Scientist: The target is a DUF479 domain-containing protein from Flavobacteriales, and the site mixes greasy side chains with acids and bases. How does a binder cover the nonpolar surface without stranding those charges away from water?

The target sequence is: MNFLGHLYFSKNDHDLMIANLFGDSVKGKKYLQYSKKIQEGVLLHRKIDYYIDNHPSVKSLRLKLYNELPKVAGIAIDLYFDHLLAIYWNRYHDKPFELFLEDFYNFRSHFEQELGHDFSIFLNRLRTKQWINHYPTFYGLEKLSWGVSNRISFENNLHLAPKVFKKNNHEIEAVFFDFMQDAKEDLA

The starting binder, an 85-residue minibinder, is: MKFDYDGFDDFTEDELGAIYRKMKSNGMSEKEAQKIIDKFREKQEKRKKKHGDDDDDDDDDDLDFLFFMLMFFMKAFKRLQRYNF

Structure prediction before any mutation:
Amino acid sequence: MNFLGHLYFSKNDHDLMIANLFGDSVKGKKYLQYSKKIQEGVLLHRKIDYYIDNHPSVKSLRLKLYNELPKVAGIAIDLYFDHLLAIYWNRYHDKPFELFLEDFYNFRSHFEQELGHDFSIFLNRLRTKQWINHYPTFYGLEKLSWGVSNRISFENNLHLAPKVFKKNNHEIEAVFFDFMQDAKEDLA
Amino acid sequence: MKFDYDGFDDFTEDELGAIYRKMKSNGMSEKEAQKIIDKFREKQEKRKKKHGDDDDDDDDDDLDFLFFMLMFFMKAFKRLQRYNF
Repeated sequence: MNFLGHLYFSKNDHDLMIANLFGDSVKGKKYLQYSKKIQEGVLLHRKIDYYIDNHPSVKSLRLKLYNELPKVAGIAIDLYFDHLLAIYWNRYHDKPFELFLEDFYNFRSHFEQELGHDFSIFLNRLRTKQWINHYPTFYGLEKLSWGVSNRISFENNLHLAPKVFKKNNHEIEAVFFDFMQDAKEDLA
Repeated sequence: MKFDYDGFDDFTEDELGAIYRKMKSNGMSEKEAQKIIDKFREKQEKRKKKHGDDDDDDDDDDLDFLFFMLMFFMKAFKRLQRYNF
């Protein structure tokens, strides 16, 4: 999962959402130099990524999709899961998808100045351009798949991820629902 | 529902610098990162030349969407490194 999944698993805490997104930029033990809330966000970011990477059903799906998406099946699953989370949002959260995102975009944390100039640029673009709102669309899935495929240095089939999604839709959704059931309990 | 697909702004040099540093911090080589930044600049220059020609931009390179793809790619690139040991 990427941006949307990380927001969802931040316990409805807007400070934690911002700290979580920042956590992608923090390597090793460097998180120890930050305030407690930022440290929680960095550790949560890593916990979410570790949980997805090691979930038995997700690992099994990745191996199965490897035949059509060699080397990039894990990336494709990240695309699929954020897409599906946006589509099935009302199963997982009481606040409507667009309102959840609006509340996130409008929120400002008191510690944002600690996070550095480069992260503030990213966060400003995320807030003003609101790309996560496109996640429930098949068009958004297609544009992301092509964009990432073109930036990977080795030959790959990631641009075919939308076709693979349609072909294997029922199995991918079944794994997503199974993953979300476990993750809601374990990442709570 | 309130999808704003028309909202698009050029990246400042400060923003391009931040993108470059993010790509490098995620393990991209200087050469690869610079190539992507150069591609952003090229797309921005093409948009300036087409100022006032709204409809037939078949260009897949919406700069806002490219920025979002790059942020998604940076995270995906870190995961590729994990899988390769």

Colleague: It lays its third helix along the nonpolar surface, while its first helix and the preceding loop meet the target around Asp118 and Arg125. Every structure and change in binding discussed here is computed, not measured.

Scientist: Should the binder changes Phe68→Met and Met69→Ser go into affinity maturation?

Colleague: Yes, together they are predicted to boost binding, and this mutant becomes the current lead. In the third helix, Phe68 touches the target's Phe3, Trp131, Ile132, Tyr135 and Leu144, whereas Met68 keeps Trp131 and Leu144. Ser69 retains Met69's contact with target Gly147 but gives up Leu144. Smaller side chains may let the helix settle better, though neither change can be credited alone.

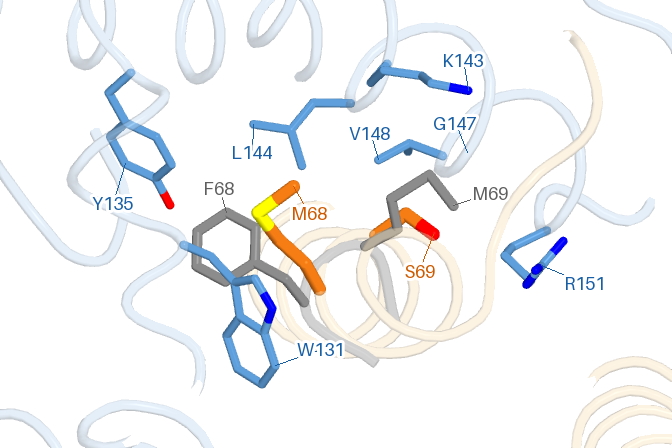
Phe68→Met and Met69→Ser near target Trp131, Leu144 and Gly147, with old side chains gray, new ones orange and target residues blue. In every panel, a dashed line is a polar contact in that particular model; the text follows the consensus of the predictions, so the two can differ.

Scientist: Does a mutant with Phe11→Arg and Leu80→Met outperform the current lead?

Colleague: No, it is predicted to underperform. The binder's loop residue Phe11 rests against target Arg125, while Arg11 finds no lasting partner, and binder Asp10 loses its backbone hydrogen bond to Arg125. In the third helix, Met80 keeps leucine's contact with target Ile75 and adds Phe154. I suspect the positive charge placed near Arg125, but the changes aren't separated.

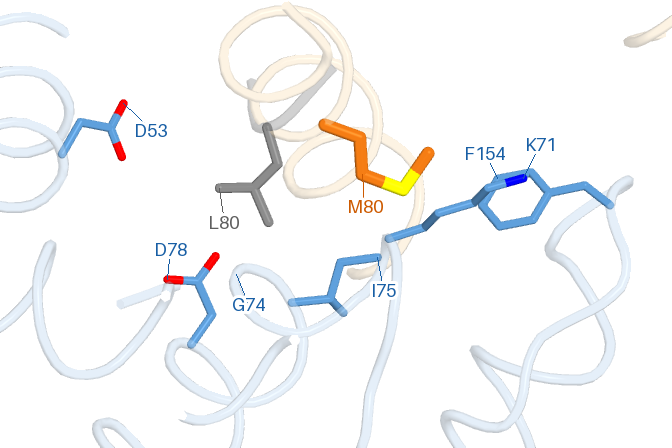
Leu80→Met near target Ile75 and Phe154.

Scientist: With Ala18→Lys and Ala76→Tyr, would binding suffer?

Colleague: Yes, severely, according to the prediction. Ala18, in the first helix, sits against target Asp118 and Ile121, and Ala76, in the third, against Ile75. The mutant has no reliable modelled placement, so its contacts can't be read. Either larger side chain could be responsible.

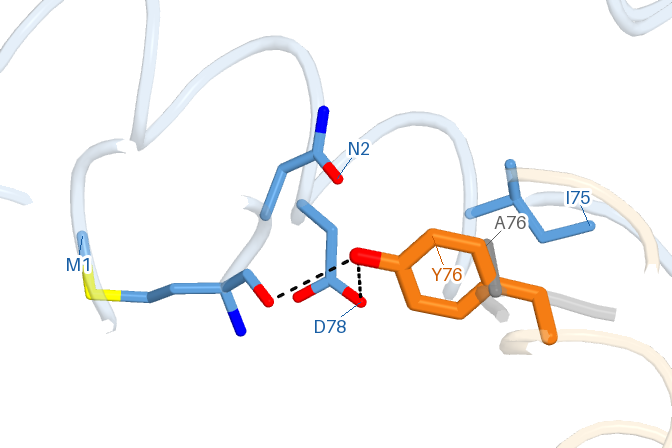
Ala76→Tyr with target Ile75 and Asp78.

Scientist: Is Ala76→Tyr alone worth taking forward?

Colleague: Yes, predicted binding improves greatly, making this the current lead. Tyr76 keeps alanine's contact with target Ile75, and also leans on and hydrogen-bonds to Asp78. A ring tipped with a hydroxyl plausibly suits a spot where a greasy residue adjoins an acid. This also implicates Lys18 in the previous mutant's loss.

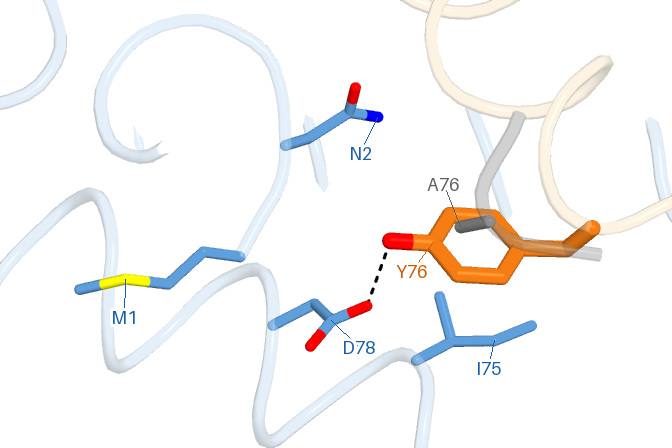
Ala76→Tyr beside target Met1, Asn2, Ile75 and Asp78.

Scientist: Is it correct that Phe67→Tyr beats the current lead?

Colleague: Correct, it is predicted to bind better and takes over as the current lead. Both rings lie in the third helix against target Phe122, Arg125 and Trp131. The hydroxyl may suit the polar surroundings of Arg125, but the unchanged contacts don't explain the gain.

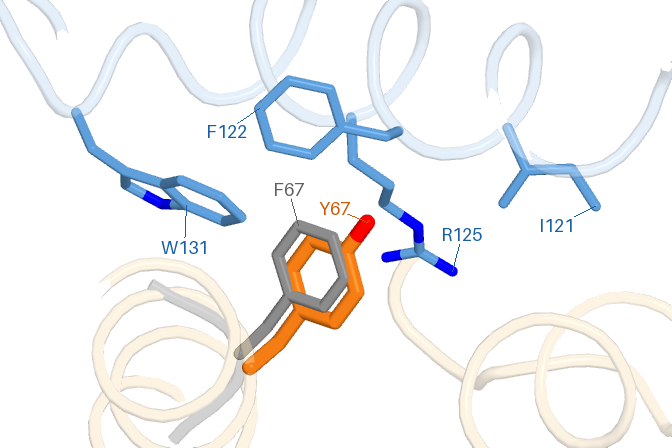
Phe67→Tyr among target Phe122, Arg125 and Trp131.

Scientist: Would Leu66→Gly with Leu80→Ile hurt binding?

Colleague: Yes, the predicted loss is large. Leu66 lies against target Arg151, where Gly66 offers only a backbone hydrogen bond. Ile80 touches target Ile75, Ile152 and Phe154, just as Leu80 does. Glycine removes a side chain and tends to loosen helices, and isoleucine branches close to the backbone, so either could unsettle the third helix.

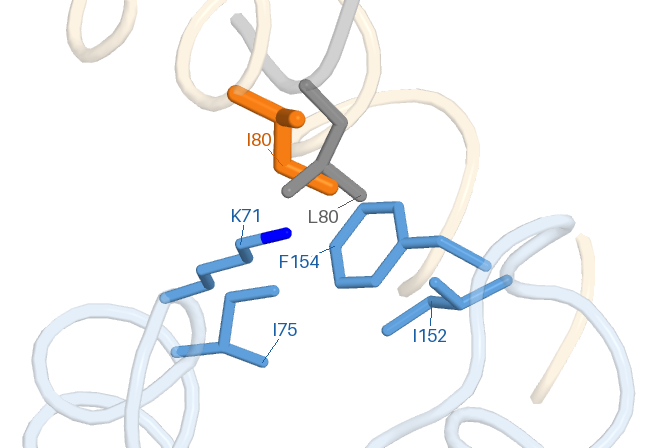
Leu80→Ile near target Ile75, Ile152 and Phe154.

Scientist: Do Phe73→Tyr and Phe85→Lys belong in the maturation round?

Colleague: They are optional, since predicted binding is about the same. Tyr73, in the third helix, meets target Val148, Arg151 and Ile152, as phenylalanine does. At the binder's tail, neither Phe85 nor Lys85 holds on to the target. The current lead stays.

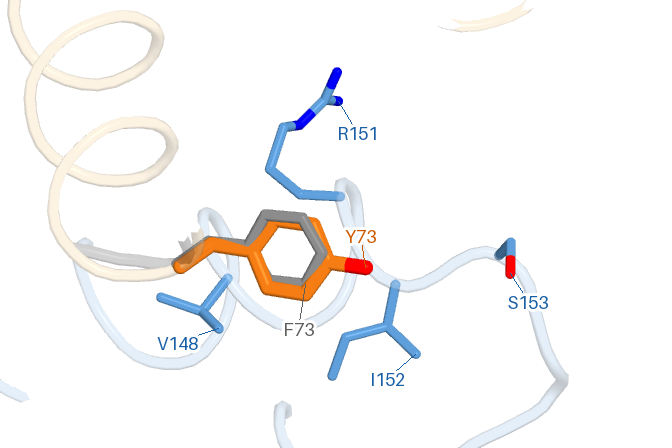
Phe73→Tyr beside target Val148, Arg151 and Ile152.

Scientist: Does Asp56→Ala come out ahead of the current lead?

Colleague: No, the two are predicted to be on par. Position 56 lies in the binder's acidic loop and has no persistent target contact with either residue, so its charge probably contributes little.

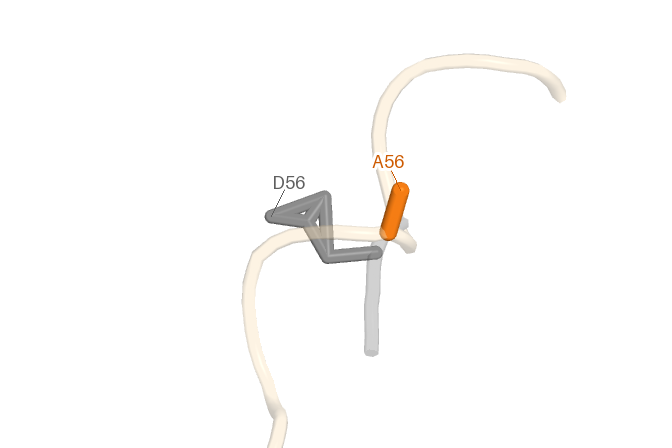
Asp56→Ala, with no target residue close enough to be drawn.

Scientist: If Phe73→Tyr were made by itself, would binding weaken?

Colleague: No, it is expected to hold steady. The ring again meets target Val148, Arg151 and Ile152, and the hydroxyl gains no hydrogen bond to the target. The ring appears to do the work, and Phe73 stays.

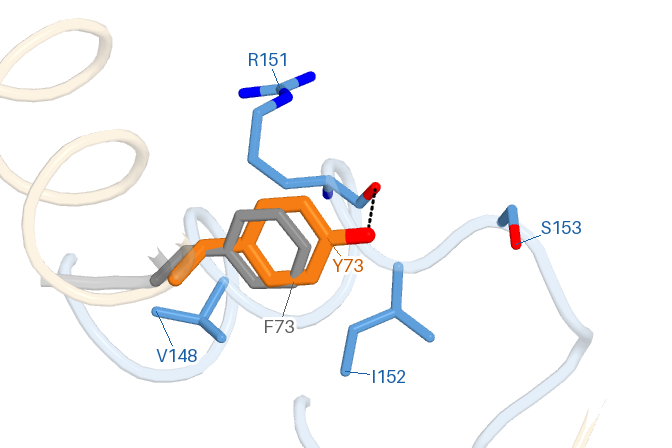
Phe73→Tyr alone, with target Val148, Arg151, Ile152 and Ser153.

Scientist: Should Glu15→Tyr go into the round?

Colleague: No, it is predicted to undermine binding badly. Glu15, in the first helix, touches target Ile121 and forms a salt bridge with Arg125. Tyr15 touches both but cannot pair charges. The binder's loop also loses its backbone hydrogen bonds from Asp9 and Asp10 to Arg125, and Asp9's salt bridge to target Lys129. The bulky ring may disturb that whole arrangement.

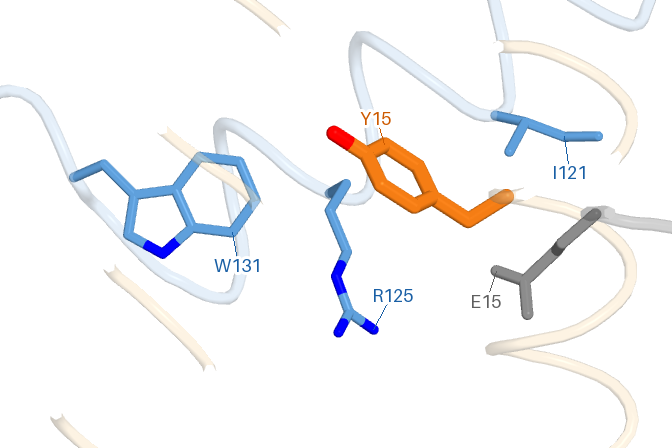
Glu15→Tyr near target Ile121, Arg125 and Trp131.

Scientist: Is Asp61→Ser an improvement on the current lead?

Colleague: No, its computed performance is comparable. Early in the third helix, Asp61 only grazes target Lys143, and Ser61 only grazes Tyr139. There seems to be little to gain or lose at this edge, so Asp61 remains.

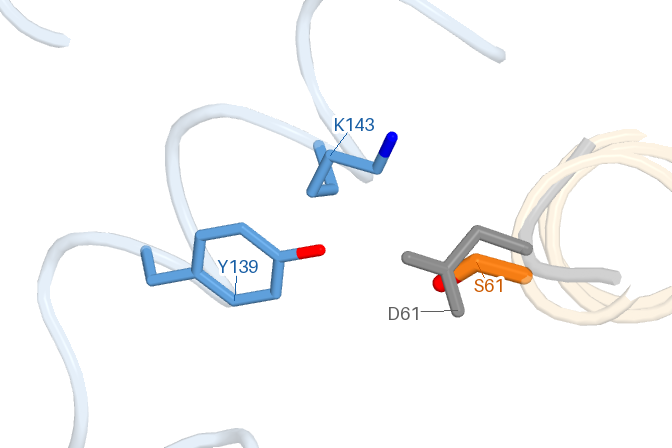
Asp61→Ser near target Tyr139 and Lys143.

Scientist: Would binding suffer with Phe11→Asp?

Colleague: Yes, predicted binding drops sharply. An acid might seem a natural partner for target Arg125, yet Asp11 makes no stable contact where Phe11 lay against it. Binder Asp9 and Asp10 lose their backbone bonds to Arg125, and Asp9 its salt bridge to Lys129. Mutants with either charge at position 11 fare worse, suggesting that the ring holds this loop in place.

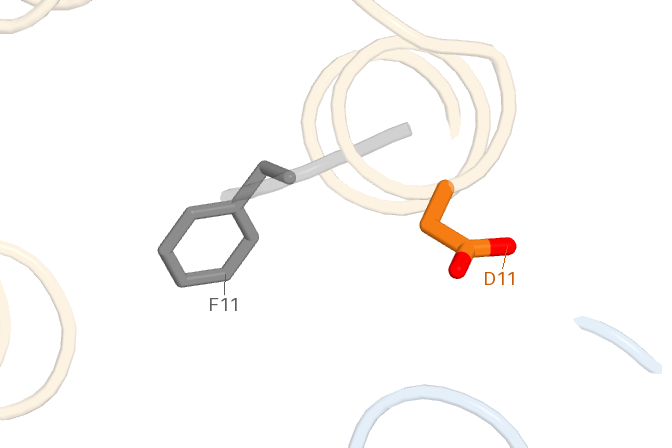
Phe11→Asp, with the old binder laid onto the new pose and no target residue close enough to be drawn.

Scientist: Is Arg21→Leu one to include?

Colleague: It is optional, as modelled binding hardly moves. Arg21, in the first helix, forms a salt bridge with target Asp118, while Leu21 has no regular partner. The salt bridges from binder Glu15 to Arg125 and binder Lys22 to Asp24 also go. New contacts, including binder Phe11 with Ile121, may compensate, or these charge pairs may be worth little individually. The current lead keeps Arg21.

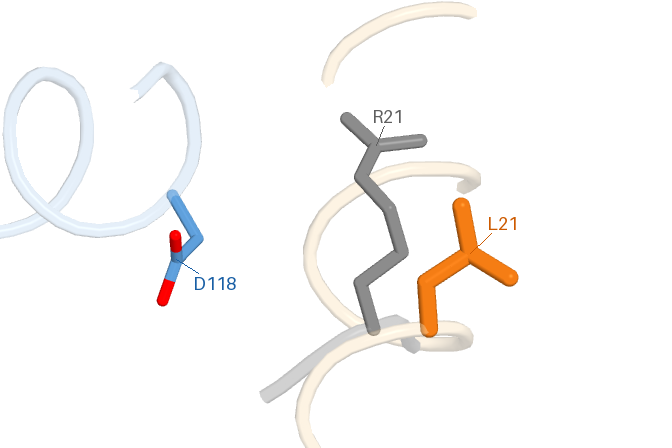
Arg21→Leu beside target Asp118.

Scientist: Do Phe8→Glu and Asp61→Leu together surpass the current lead?

Colleague: No, the prediction puts them about level, and neither is kept. The loop residue Phe8 only brushes target Arg125 and Lys129, and Glu8 engages nothing consistently. Leu61 trades aspartate's faint contact with target Lys143 for a faint one with Tyr139. Both positions look peripheral.

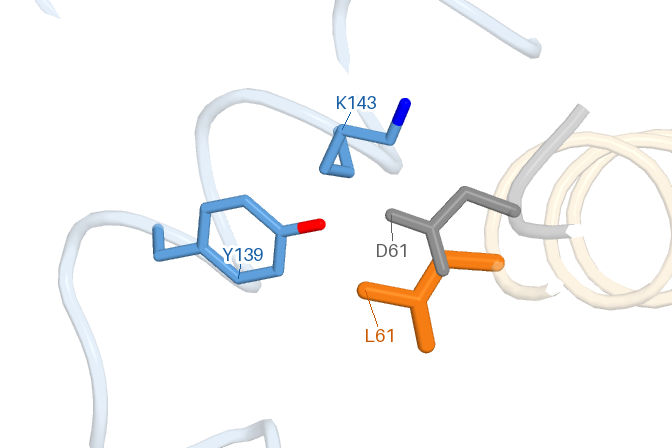
Asp61→Leu near target Tyr139 and Lys143.

Scientist: Would Ala18→Met cost any binding?

Colleague: Yes, it is predicted to weaken binding. Ala18 sits against target Asp118, and Met18 reaches His117 as well. However, binder Asp14 loses its hydrogen bond to His117, Glu15 its salt bridge to Arg125, and Arg21 its salt bridge to Asp118. A long side chain may push the first helix out of position, which would also fit the Lys18 mutant.

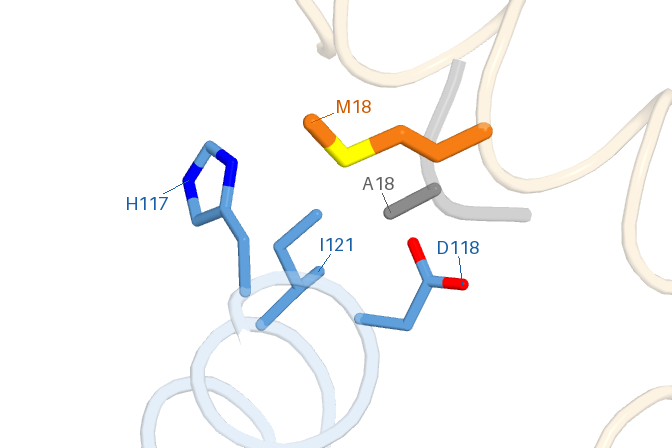
Ala18→Met near target His117, Asp118 and Ile121.

Scientist: Which design is best overall?

Colleague: The one carrying Phe67→Tyr, Phe68→Met, Met69→Ser and Ala76→Tyr. It is predicted to bind far better than the starting binder, with a confidently modelled interface.

Its sequence is: MKFDYDGFDDFTEDELGAIYRKMKSNGMSEKEAQKIIDKFREKQEKRKKKHGDDDDDDDDDDLDFLYMSLMFFMKYFKRLQRYNF

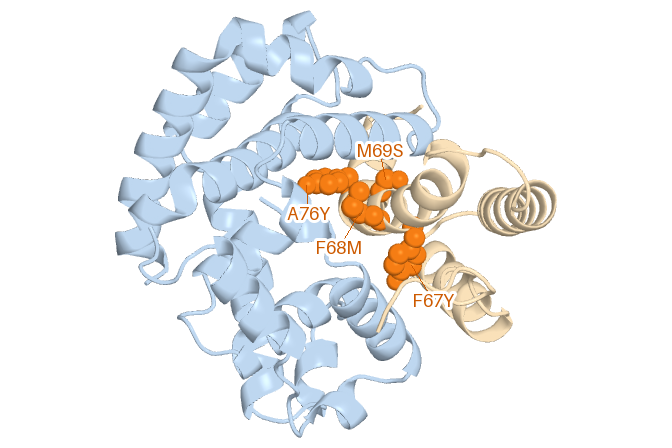
The final complex, with the target pale blue, the binder pale orange and side chains that differ from the start as orange spheres.

Scientist: So what does this target want from a binder?

Colleague: The predictions favor a largely nonpolar third helix with polar groups where it meets the target's charges. That means Tyr76 at target Ile75 and Asp78, Tyr67 by Arg125, and the smaller Met68 and Ser69 as a pair. Binder Phe72, an aromatic ring at 73, and leucines at 66 and 80 fill out that face, while Lys75 and Arg79 pair with target Asp49 and Asp53, though those two and Phe72 are never varied.

At the other patch, they favor Phe11 and Glu15 against target Arg125, with a small residue at binder position 18. Binder positions 8, 21, 56, 61 and 85 appear tolerant of the changes tried. The things to avoid are a charge at 11, a bulky ring at 15, a long side chain at 18, and Gly66 combined with Ile80.